Side-chain replacements in a nanobody against a bacterial two-component transcriptional regulator

The target is a bacterial two-component transcriptional regulator: MLARRANPDSVQTKLSVGDLELDLLTRKVQRAGQDIDLQPREFRLLEYLMKHSGQVVTRTMLLENVWEYHFDPQTNVIDVHISRLRSKIDKNFEEPLLHTIRGAGYSLRAAD

The starting nanobody, numbered sequentially along its chain, is: EVQLVESGGGLVQAGGSLRLSCVASGITISNNVLAWYRQPPGNERDWVATIVESSTSYADSVKGRFTVSRDNAKNTLYLQMNSLEPEDTATYYCWDVDMEIWGQGTLVTVSS

Predicted starting complex, target first:
Amino acid sequence: MLARRANPDSVQTKLSVGDLELDLLTRKVQRAGQDIDLQPREFRLLEYLMKHSGQVVTRTMLLENVWEYHFDPQTNVIDVHISRLRSKIDKNFEEPLLHTIRGAGYSLRAAD
Amino acid sequence: EVQLVESGGGLVQAGGSLRLSCVASGITISNNVLAWYRQPPGNERDWVATIVESSTSYADSVKGRFTVSRDNAKNTLYLQMNSLEPEDTATYYCWDVDMEIWGQGTLVTVSS
């Protein structure tokens, strides 16, 4: 254990939402202890959603921060990637974590 | 080895047409979000077109003149460019949005 771990704010290397875990250093992702293989863009999407856990993330926020585009937010690129992410982290698990907030965007959180 | 290789560029007169190809190797692109970008001489790389499954979108400057498509059996992305203008002169790049991989580029020169 290095002294860095004595300062919790300076040793944030993992993200967790429910039983979903993401390691920022190794880029390893697990849901309920099972490895989840993500393509690079899917990992960046998940990381962004986890960093905003419990918040509504709009389509514009995703386009600008995950895809870094300066064009019309009507693209379906987000819908396709959200669908793929759901199939990997939620479809085969009892508690869904990735929620659609109708008319507003998406939120990653454990169910209440 | 994962690669995207563009071809089909060349010199064409204004009003002419070209068809660019981008062949992928080492990955299957059939489910990936793919895009074309172009870099005019002395300028930054600009978005041209995106294909997501069967849905396409285009920059305003090329709408109605350019068509993006893919052939999944050949693992190839295409850009059909019609009614070319001198302002279309650029190096054209294909980009796999999901894998974050760029091609090497193919030069298109449109003479007036």

All structures and binding changes described here are computed predictions, not measurements.

Under the first replacement, V97->I in the nanobody's CDR3, the predicted interface becomes neither stronger nor weaker. Both residues make a backbone hydrogen bond to target R41, and the extra carbon adds no contact. The starting design remains the parent, the design from which each candidate is made.

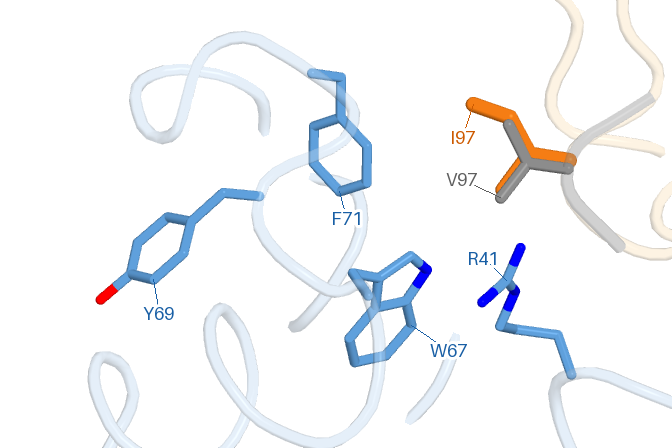
V97->I, with the old side chain gray, the new one orange, and target R41, W67, Y69 and F71 blue. Throughout, dashed lines are the polar contacts of just the one model drawn; only those that persist from model to model count as bonds in the text.

Against the target, the D98->Q candidate is predicted to perform far worse than the parent. In CDR3, D98 forms a salt bridge with target R84, rests against and hydrogen-bonds to H81, and pairs backbones with R41. Glutamine is longer and uncharged, and either difference could matter, since the candidate cannot be placed reliably.

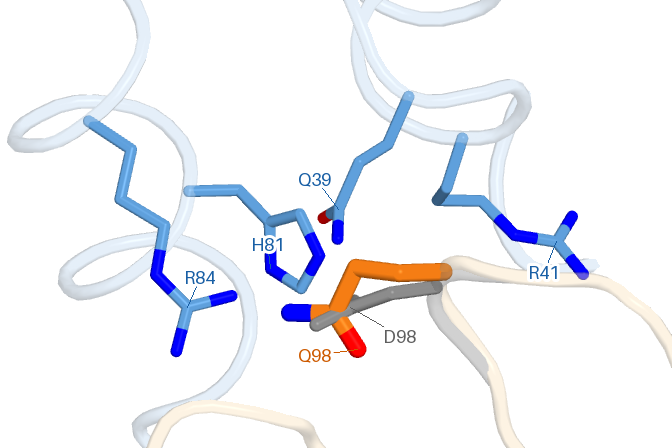
D98->Q, laid onto the parent's pose, with target Q39, R41, H81 and R84.

Modelled binding with V52->G worsens sharply. This CDR2 valine lies against target N76 and V80. No dependable arrangement emerges with glycine, which probably gives up that packing and may loosen the loop.

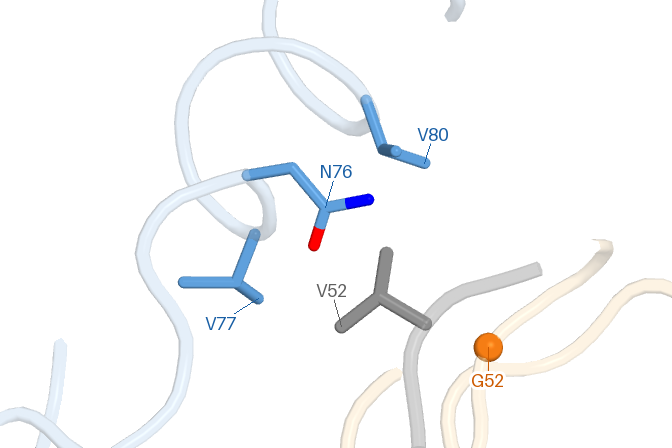
V52->G beside target N76, V77 and V80.

According to the prediction, M99->Y makes the binder worse at holding the target. The CDR3 methionine sits against target Q39 and P40. A rigid ring may follow that surface less well than a flexible chain, although the new geometry is uncertain.

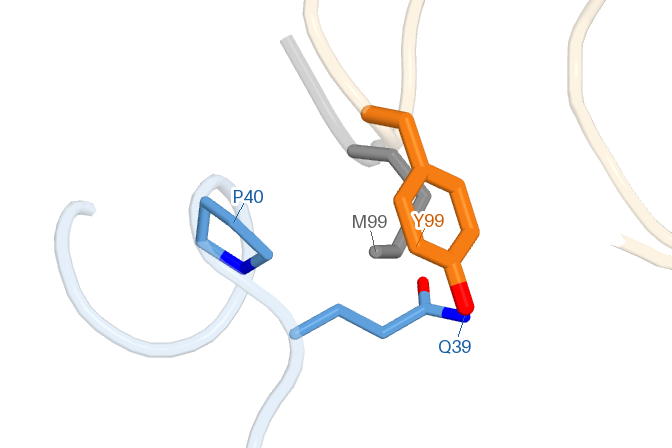
M99->Y with target Q39 and P40.

Under V97->A, the interface is expected to weaken, and the binding mode becomes unclear. Alanine could in principle keep the backbone hydrogen bond to target R41, so that contact does not explain the loss. With isoleucine tolerated, a lone methyl group may simply fill too little space.

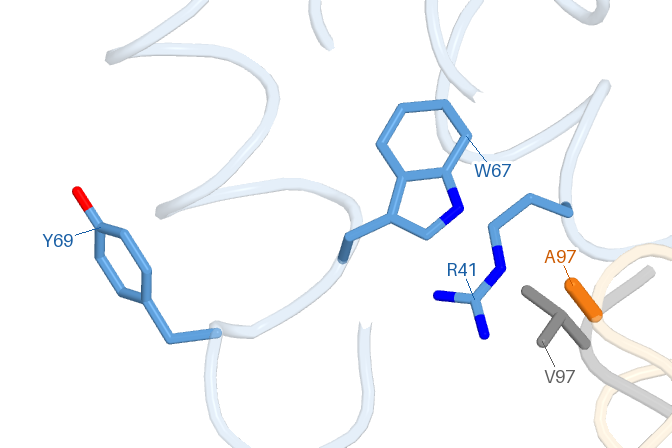
V97->A near target R41, W67 and Y69.

The M99->V candidate fares worse than the parent in the prediction and has no well-defined placement. Short, branched valine may not reach target Q39 and P40 as methionine does. Together with the tyrosine result, this suggests a preference for a long, pliable side chain.

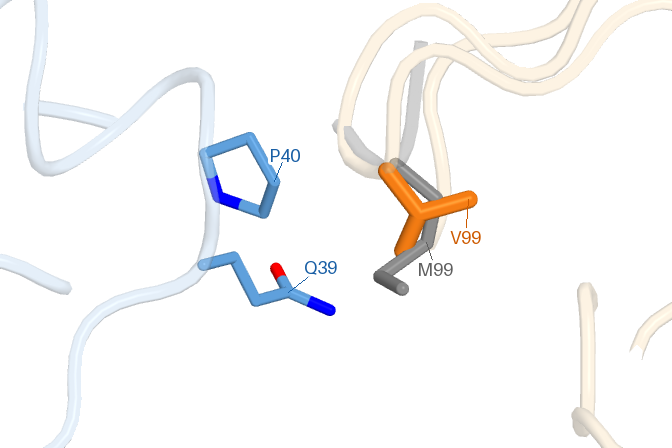
M99->V beside target Q39 and P40.

Predicted binding with S57->Y improves. The CDR2 serine has no lasting contact with the target, whereas tyrosine lies against target T75 and hydrogen-bonds to both the backbone and side chain of N76. Its reach to this loop apparently outweighs the loss of packing between binder E100 and target R44. This candidate becomes the parent.

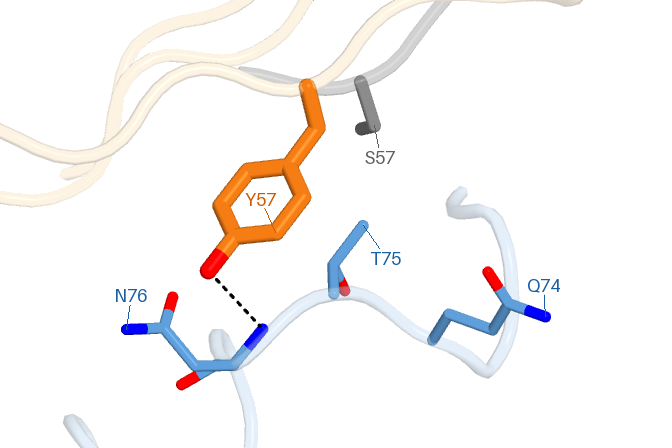
S57->Y with target Q74, T75 and N76.

By the computation, E100->Q leaves the binder far worse at holding the target. In CDR3, E100 rests on target P40 and R41 and forms salt bridges with R41 and R44. Glutamine yields no trustworthy complex, plausibly because it surrenders the charge while its polar tip offers little in return.

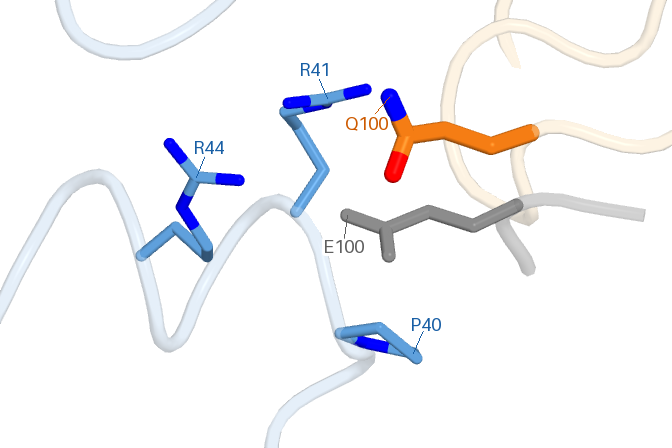
E100->Q near target P40, R41 and R44.

Under Y57->F, the modelled interface becomes weaker. The ring touches target N76, but both hydrogen bonds to that residue and the packing against T75 disappear. Binder M99 and E100 gain contact with target P40 and R44, respectively, without making up the difference, which points to the value of the tyrosine hydroxyl.

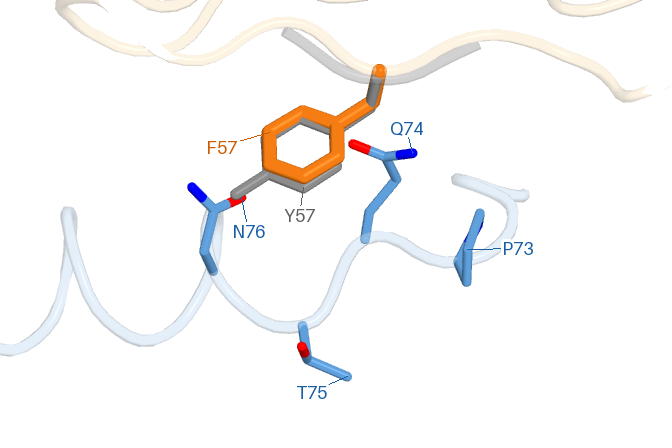
Y57->F beside target P73, Q74, T75 and N76.

The V52->L candidate is computed to perform worse than the parent, and its position on the target is unsettled. Leucine may be too large for the space valine occupies against target N76 and V80. Since glycine also loses, the site seems to select for size and shape.

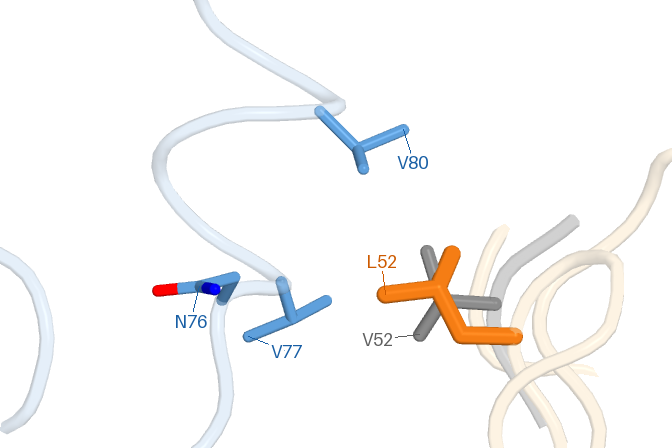
V52->L with target N76, V77 and V80.

Expected binding with Y57->L worsens greatly. Leucine lacks both the hydroxyl that can bond to target N76 and the ring that can cover T75. Its contacts cannot be assigned with confidence, but a loss larger than phenylalanine's suggests that the ring also contributes.

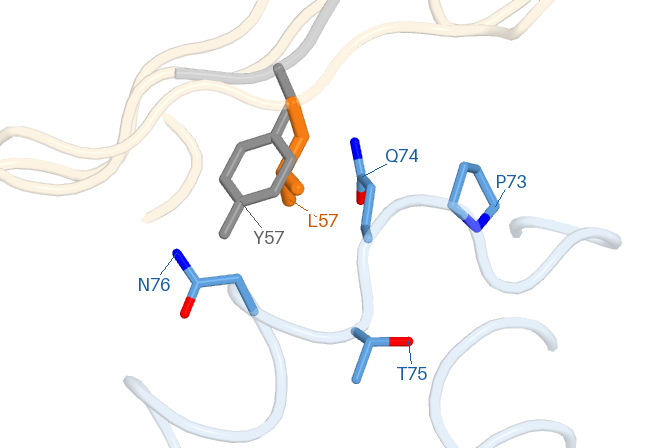
Y57->L near target P73, Q74, T75 and N76.

According to the prediction, D98->N makes the binder much worse at holding the target, leaving no reliable bound structure. Asparagine nearly matches aspartate in shape but cannot form its salt bridge with target R84. In this parent, the negative charge therefore appears important.

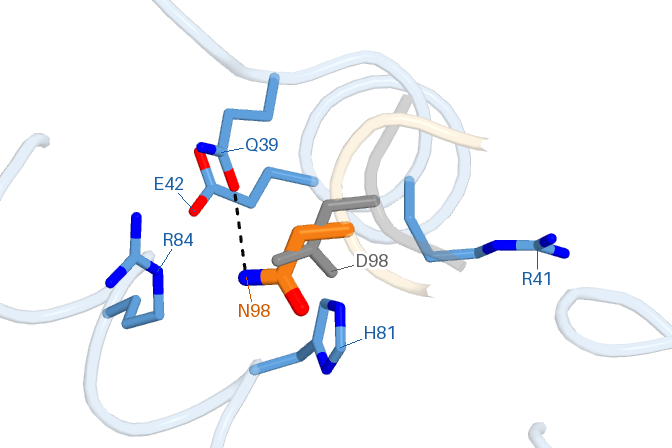
D98->N with target Q39, R41, E42, H81 and R84.

Under V97->D, the computed interface becomes stronger. Aspartate gives up the packing that valine makes against target F71 in this parent and keeps the backbone hydrogen bond to R41. It adds a salt bridge to target R41 and hydrogen bonds to W67 and H81, suggesting that it satisfies polar groups a hydrocarbon cannot.

Nearby, binder V33 gains contact with target V77, and binder T50 leaves target F71. Binder D98 trades its hydrogen bond to target H81 for packing and now lies close to the like charge of target E42. The new parent carries Y57 and D97.

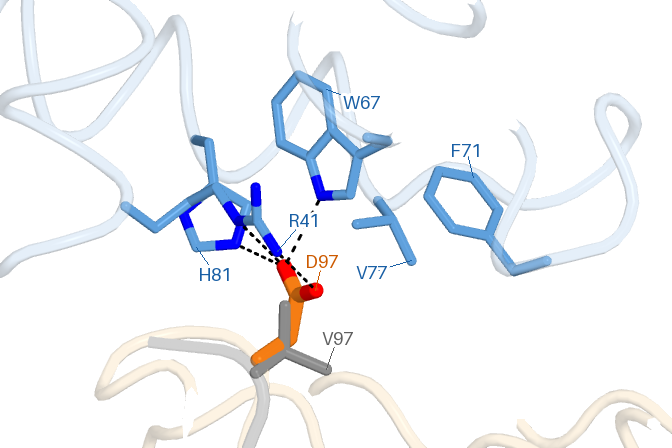
V97->D among target R41, W67, F71, V77 and H81.

Against the target, the E100->M candidate is predicted to outperform the parent. Methionine loses the salt bridges to target R41 and R44 but keeps the packing on P40 and R41 and extends it to R44. Proline and the stems of arginines offer nonpolar surface, which may suit methionine better than glutamine. Binder D97, absent when glutamine was tried, may also compensate by pairing with target R41. M100 is carried forward.

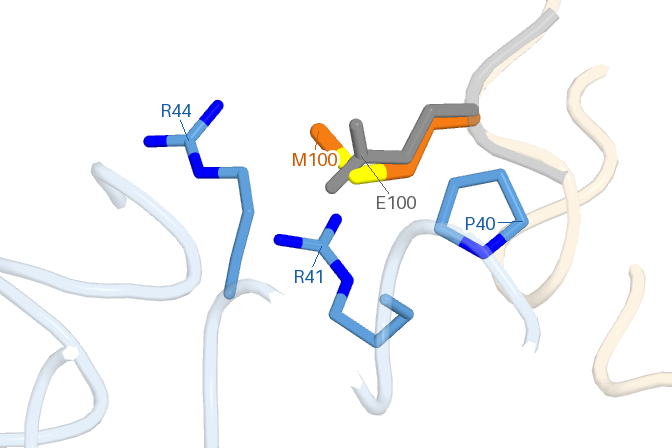
E100->M beside target P40, R41 and R44.

Modelled binding with D98->N, now in the parent carrying D97 and M100, improves. Asparagine keeps the packing against target Q39 and H81 and the backbone pairing with R41. It loses the salt bridge to target R84, but gains a hydrogen bond to Q39 and removes the like charge beside E42. Binder M99 also regains contact with target P40.

The same replacement was strongly unfavorable earlier. Binder D97 may now supply the negative charge this region needs, although the two parents also differ at position 100, so the cause is not isolated. N98 joins the parent.

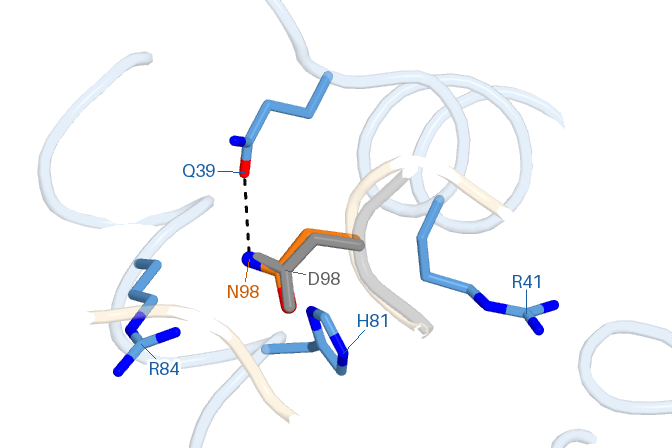
D98->N with target Q39, R41, H81 and R84.

In the prediction, S55->N makes the binder no better or worse at holding the target. The CDR2 serine has no stable contact, and asparagine only grazes target N76. Binder V52 regains packing against that same residue without evident benefit, so the parent is retained.

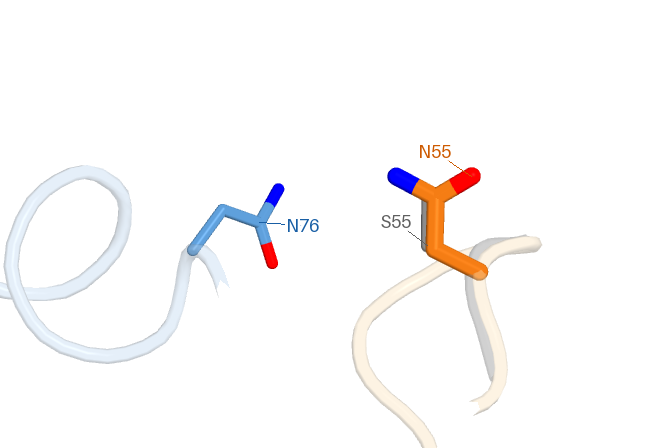
S55->N beside target N76.

The best design combines S57->Y, V97->D, D98->N and E100->M, has a confidently modelled interface, and is predicted to bind far better than the start: EVQLVESGGGLVQAGGSLRLSCVASGITISNNVLAWYRQPPGNERDWVATIVESSTYYADSVKGRFTVSRDNAKNTLYLQMNSLEPEDTATYYCWDDNMMIWGQGTLVTVSS

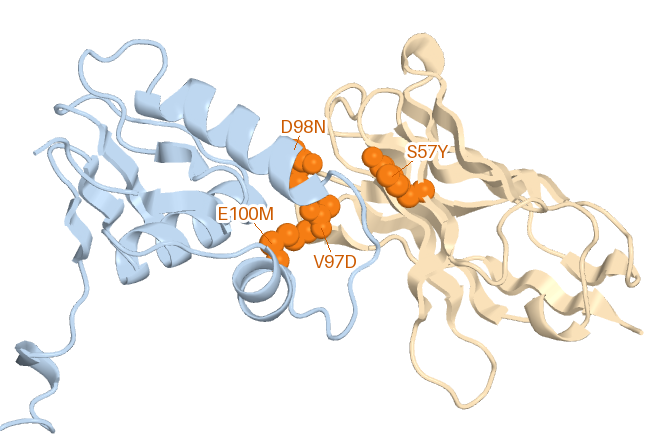
The final complex, with the target pale blue, the binder pale orange, and side chains that differ from the start as orange spheres.

The predictions favor a binder whose CDR3 gathers around target R41. Aspartate at binder position 97 engages target R41, W67 and H81. Alongside it, asparagine at 98 bonds to target Q39, and methionines at 99 and 100 together cover target P40, R41 and R44. In CDR2, the favored residues are valine at 52, against target V80, and tyrosine at 57, whose ring and hydroxyl suit target T75 and N76. Unvaried positions complete the interface: binder N31 bonds through its backbone to target R84, V33 meets target V77 and H81, Y37 bonds to target Y69, and W47 rests on target F71, P73 and T75.

The predictions disfavor glycine or leucine at binder position 52, phenylalanine or leucine at 57, alanine at 97, and tyrosine or valine at 99. They also disfavor turning the acids at 98 or 100 into amides while 97 is still valine. Neutral residues at those positions are favored only in candidates that already carry D97, so the charges of this loop are best judged together.